The chemical problem was how to grip a surface where lysines and arginines lay among histidines and aromatic rings, since burying a polar group costs energy unless it finds a partner. That surface belonged to an HNH nuclease domain-containing protein from a marine sediment metagenome.

The target sequence was: MARKLKTIRKNCDKLYREIITVRDEGRCQWCQKNTGQAVHHIIPRSKSAVLFHDLLNLILLCTPCHFKYHKDEAAGIYWFETTFSARWEYLHYPICDEWGKKLPRRNIIKSSWKKSDYEEIELSLKEKLAELKG

The starting minibinder, 83 residues long, was: MDKYPREILLEFIEFQKNNEYSEEQDSKLARLFQLLRDFAFEFDEDEIYEIFDEVVHMSPKEGFKYLREEGKVEKLERIVKEN

Every structure and binding verdict here came from prediction, and none from measurement. The starting design, which could not be placed reliably on the target, served as the first running best.

In step one, with p.Gln34Ile engineered into the binder's second helix, the target was predicted to find it a looser partner. The mutation traded a polar amide for a branched hydrocarbon, and the binding mode stayed uncertain.

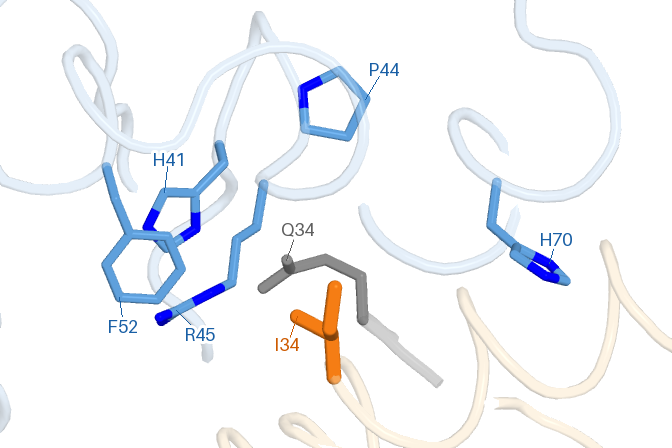
The p.Gln34Ile mutation near target Pro44, Arg45 and Phe52, with the old side chain gray, the new one orange and target residues blue. Dashes in these pictures mark polar contacts in a single prediction; a bond that most other predictions lack is treated as absent in the text.

Step two combined p.Tyr4Asn, p.Gln34Tyr, p.Leu35Lys and p.Phe41Thr, and the model expected binding to fall. Three hydrophobic or aromatic side chains became polar, but without a dependable pose, no one mutation could be blamed.

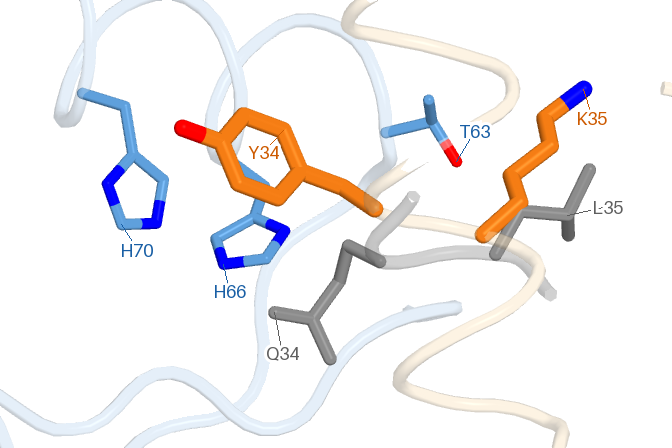
Mutations p.Gln34Tyr and p.Leu35Lys with target Thr63, His66 and His70, the old binder overlaid on the new pose.

In step three, p.Asp2His, p.Gln34Met and p.Tyr49Lys lowered predicted affinity relative to the running best. The binder became less negative, perhaps unhelpful against a basic surface, though there were no trustworthy contacts to confirm that.

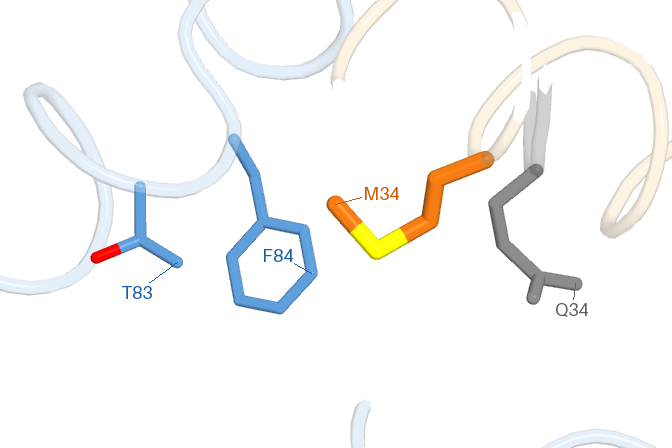
The p.Gln34Met mutation with target Thr83 and Phe84, the old binder overlaid on the new pose.

In step four's p.Glu54Arg variant, the modelled bond with the target was probably weaker than in the running best. This reversed a charge on the binder's third helix, and the placement remained unresolved.

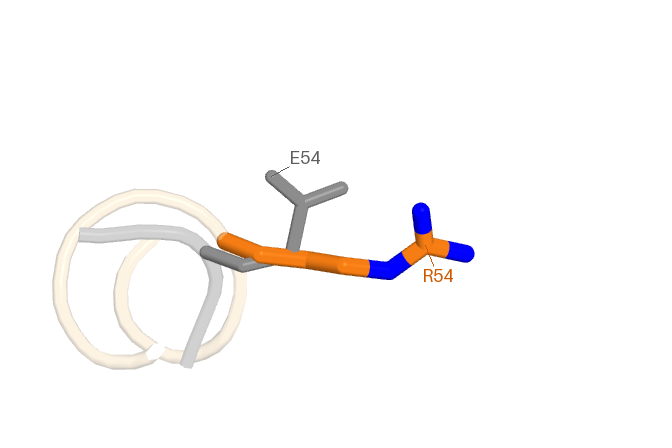
The p.Glu54Arg mutation, with the old binder overlaid on the new pose and no target residue near enough to draw.

With p.Tyr49Gly, in step five, the target was predicted to find the binder a looser partner. Glycine removed a ring from the third helix and tends to destabilize helices, but no reliable pose emerged to test that explanation.

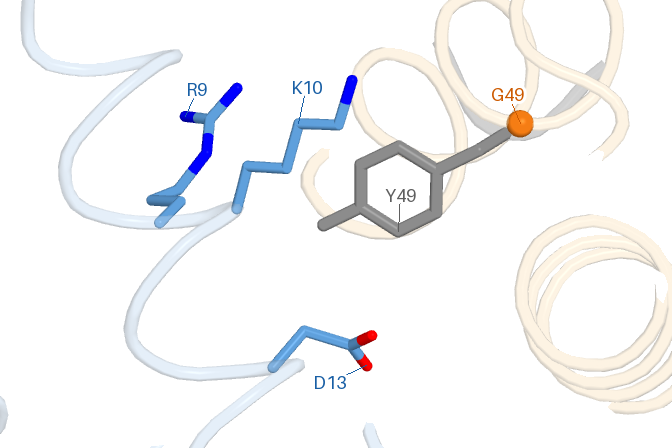
The p.Tyr49Gly mutation near target Arg9, Lys10 and Asp13.

For p.Tyr4Thr, step six, the model expected binding to fall. The binder's opening loop lost an aromatic ring, and again no contacts could account for the result. The starting design remained the running best.

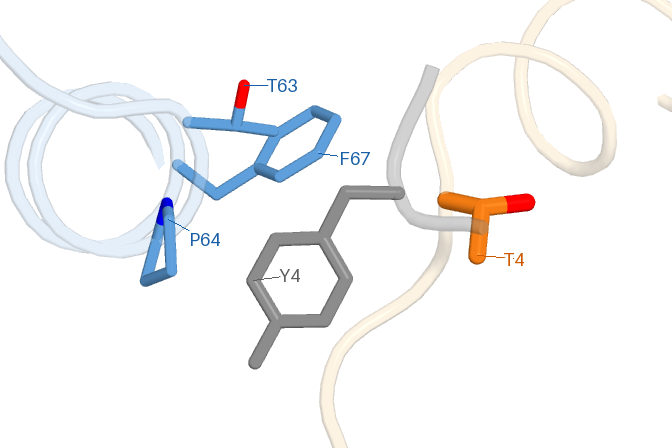
The p.Tyr4Thr mutation near target Thr63, Pro64 and Phe67.

In step seven, p.Gln34Asp raised predicted affinity above the baseline. The binder now settled into a definite pose, with its Asp34 just grazing target Pro44 and Arg45. A short acid plausibly suited this basic neighborhood better than the neutral glutamine, isoleucine, tyrosine or methionine, though it formed no salt bridge. The mutation was carried forward.

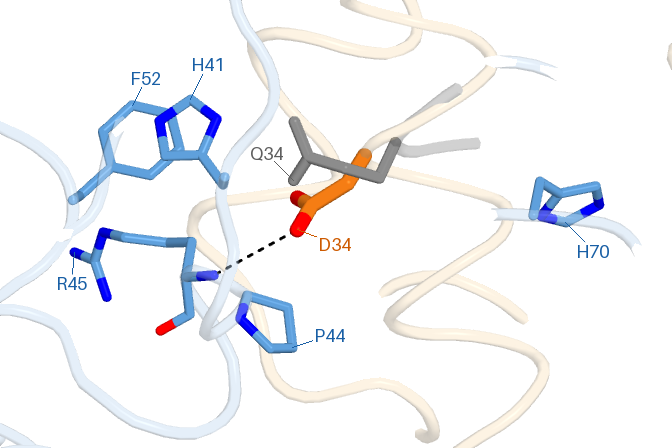
The p.Gln34Asp mutation near target His41, Pro44 and Arg45.

In step eight's p.Asp38Met variant, the computed bond was far weaker than in the running best. Binder Asp38, on the second helix, had formed a salt bridge with target Arg17 and rested against His66. Methionine could not pair with that charge, and the pose became uncertain, suggesting that the acid had been an anchor.

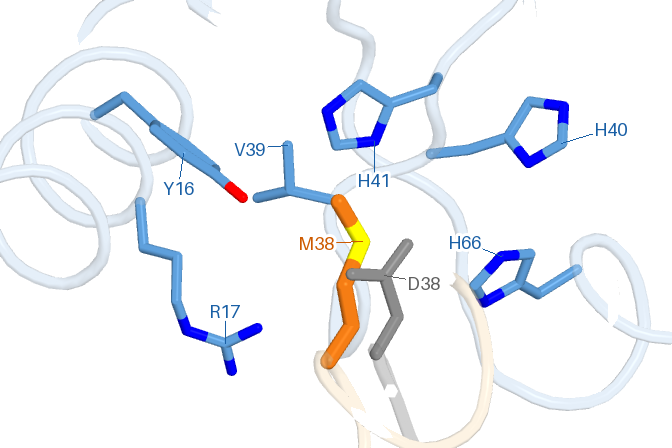
The p.Asp38Met mutation near target Arg17, His40, His41 and His66.

Given p.Ala30Leu, p.Asp38Glu and p.Val56Ile in step nine, the binder was predicted to be a far tighter partner. The pose shifted. Binder Glu38 exchanged the Arg17 salt bridge for hydrogen bonds to target His40, His41 and His66, presumably helped by its longer reach. Binder Leu30 and Ile56 turned glancing contacts with target Ser46 and Arg45, respectively, into real packing. Elsewhere, binder Asp2 and Tyr4 replaced Ile8 against target Phe67. The credit could not be divided, and all three mutations were kept.

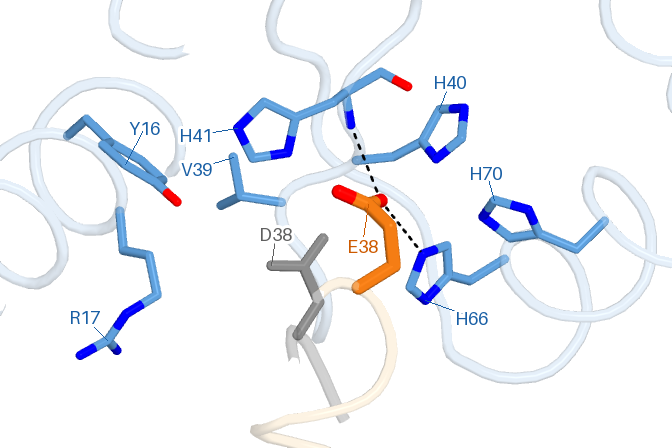
The p.Asp38Glu mutation among target Arg17, His40, His41, His66 and His70.

For step ten's p.Leu30Ala, p.Leu35Asp, p.Glu42Gln and p.Pro60Val, the model expected binding to rise. Binder Asp35 still lay against target His70, as leucine had, but added hydrogen bonds to it and to His66. Binder Gln42 kept a hydrogen bond to target His66, gained one to Thr63, and left Phe67 for Gln37 and Ala38. Restored Ala30 met target Lys47 instead of Ser46, while Val60 only brushed Ser46.

The pose moved again, bringing binder Met1 and Ile8 onto target Phe67 and returning binder Glu38 to target Arg17. The added hydrogen bonds may have driven the gain, but no mutation was tested alone. All four joined the running best.

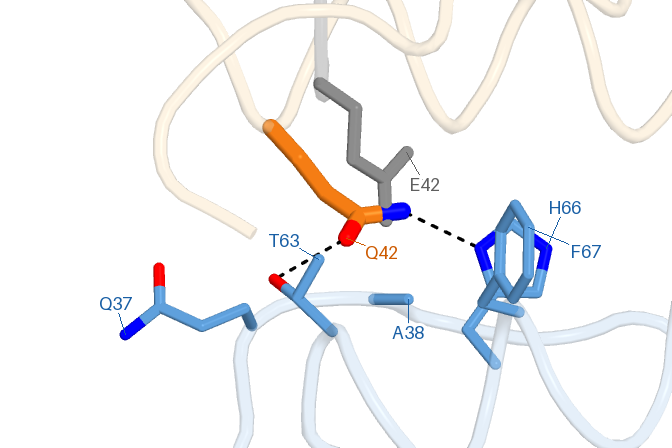
The p.Glu42Gln mutation near target Gln37, Ala38, Thr63 and His66.

In step eleven, p.Ile8Ala, p.Ser27Asp and p.Glu38Ala sharply lowered predicted affinity. Binder Asp27 gained a salt bridge with target Lys47, which serine had only skimmed. However, Ala38 lost the salt bridge to target Arg17 and a hydrogen bond to the Val39 backbone, while Ala8 gave up most of isoleucine's contact with target Phe67 and His70. One new ion pair apparently could not repay both truncations.

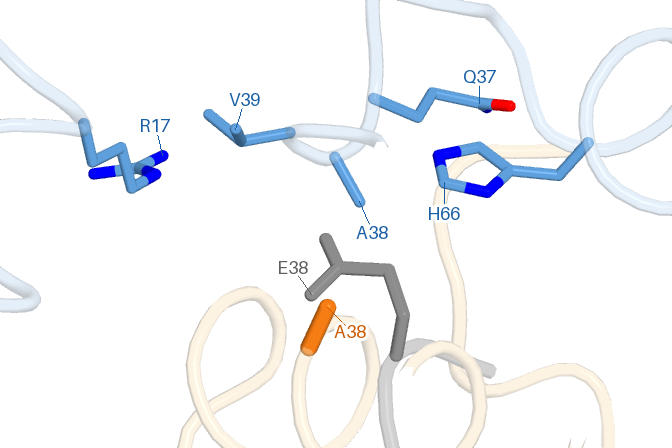
The p.Glu38Ala mutation near target Arg17, Val39 and His66.

In step twelve's variant, carrying p.Ser27Asp, p.Glu38Ala and p.His57Arg, the modelled bond was weaker than in the running best. The same trade of salt bridges recurred. On the third helix, binder Arg57 exchanged histidine's hydrogen bond to target Arg45 for one to Tyr118, and put a positive charge close to Arg9 and Arg45. The milder loss hinted that keeping binder Ile8 mattered, although position 57 also differed.

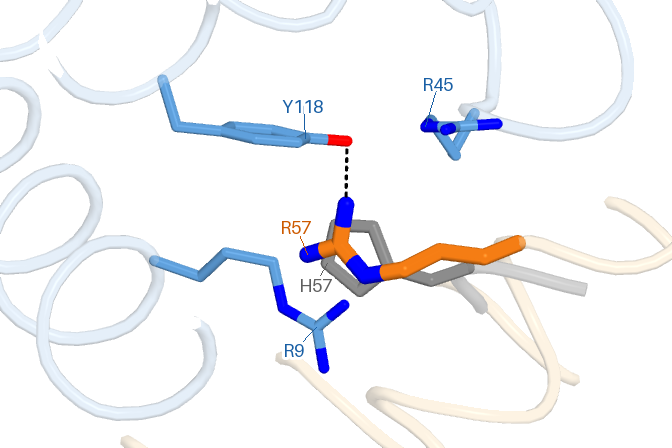
The p.His57Arg mutation near target Arg9, Arg45 and Tyr118.

With p.Glu7Arg, p.Phe39Tyr and p.Gln42Asp in step thirteen, the target was predicted to find the binder a far looser partner. Binder Phe39 had nestled against target His66, Phe67 and His70; tyrosine kept only His66, now with a hydrogen bond. Binder Asp42 formed a salt bridge with target Arg17 but lost glutamine's hydrogen bonds to Thr63 and His66. Binder Arg7 newly reached target Phe67. The new contacts seemingly could not replace the fit around the target's rings.

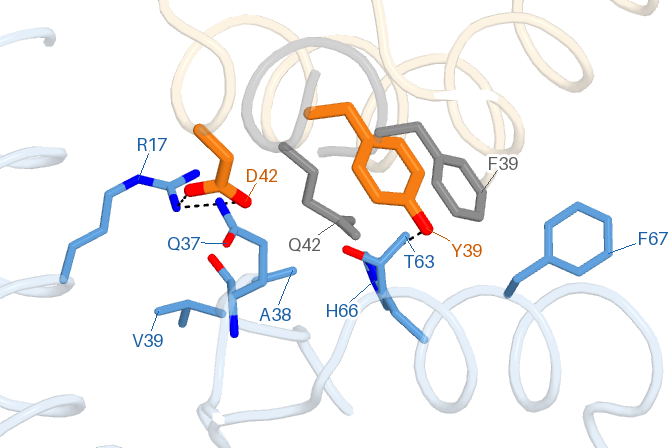
Mutations p.Gln42Asp and p.Phe39Tyr near target Arg17, Thr63, His66 and Phe67.

For step fourteen's p.Asp26Lys, p.Ser27Ala, p.Phe39Leu and p.Glu50Asp, the model expected binding to fall steeply. No dependable pose survived. Binder Asp26 had paired with target Lys47, and Glu50 with target Lys6 and Lys10. Reversing the first acid, shortening the second and removing the ring at position 39 could each have contributed.

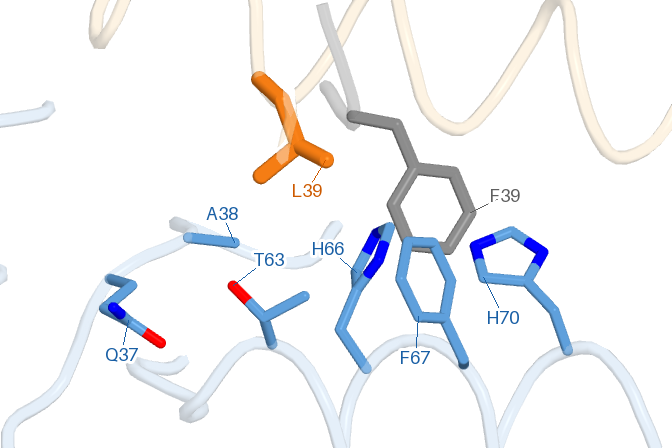
The p.Phe39Leu mutation near target His66, Phe67 and His70.

In step fifteen, p.Arg31Leu, p.Leu32Ala and p.Arg37Thr lowered predicted affinity greatly. Binder Arg31 had formed a salt bridge with target Glu73 and hydrogen bonds to His40 and the backbone of His41 and Ile42. Binder Arg37 had bonded to target Asp13 and Tyr16, despite sitting near Arg17. Since binder Leu32 had made only marginal contact with target His70, losing the arginines was the likelier reason that the pose became uncertain.

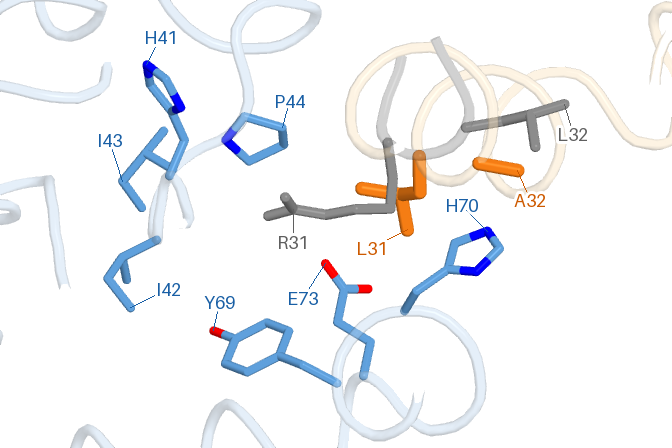
Mutations p.Arg31Leu and p.Leu32Ala near target His41, Ile42, His70 and Glu73.

In step sixteen's variant, with p.Pro5Asn, p.Glu50Gln and p.Ile56Leu, the computed bond was far weaker than in the running best. Binder Asn5 lost proline's contact with target Phe67, and neutral Gln50 lost the salt bridges to target Lys6 and Lys10. Binder Leu56 preserved packing against target Arg45 and Phe52 and added a backbone hydrogen bond to Arg45, so the other two mutations looked more responsible.

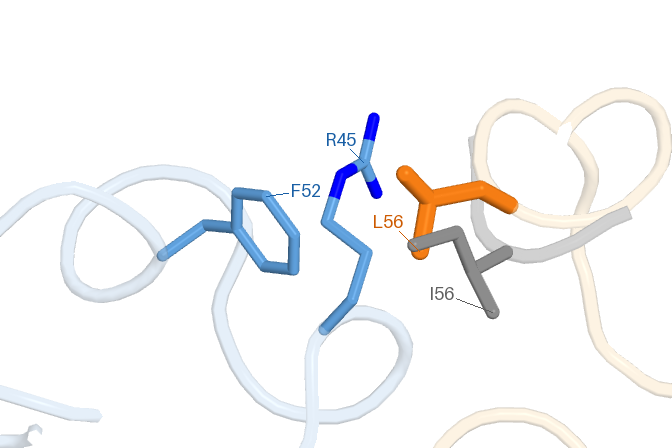
The p.Ile56Leu mutation beside target Arg45 and Phe52.

The overall best was therefore the design from step ten, predicted to bind far better than the start, with a confidently modelled interface. It retained p.Gln34Asp, p.Leu35Asp, p.Asp38Glu, p.Glu42Gln, p.Val56Ile and p.Pro60Val.

Its sequence was: MDKYPREILLEFIEFQKNNEYSEEQDSKLARLFDDLREFAFQFDEDEIYEIFDEVIHMSVKEGFKYLREEGKVEKLERIVKEN

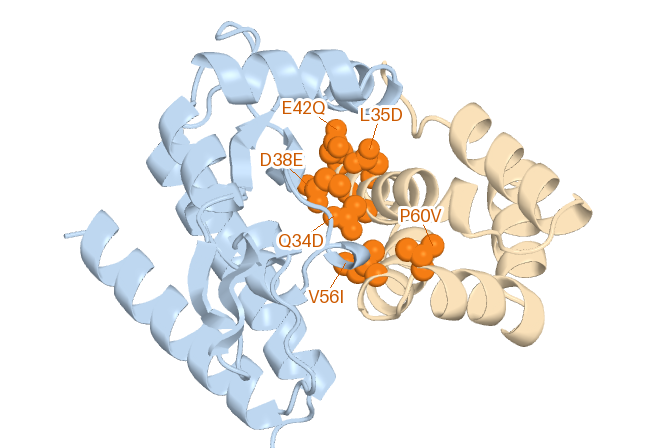
The final complex, with the target pale blue, the binder pale orange and side chains differing from the start as orange spheres.

So what did this target want? The predictions favored a second helix with acids at binder positions 34 and 38, facing the target's Arg45 loop and Arg17, and these had the clearest support, from single mutations. Evidence from grouped mutations favored binder Asp35 and Gln42 as hydrogen-bond partners around target His66, and binder Arg31 and Arg37 opposite target Glu73 and Asp13. It also favored binder Asp26 and Glu50 against the target's lysines, with nonpolar Pro5, Ile8 and Phe39 covering target Phe67, and Ile56 against target Arg45 and Phe52.

The predictions disfavored neutralizing those charges, shrinking or adding polarity to the residues covering target Phe67, and bringing positive charge toward the target's Lys6, Arg9 and Arg45. Above all, they gave no reason to sacrifice an established network of contacts for one new salt bridge.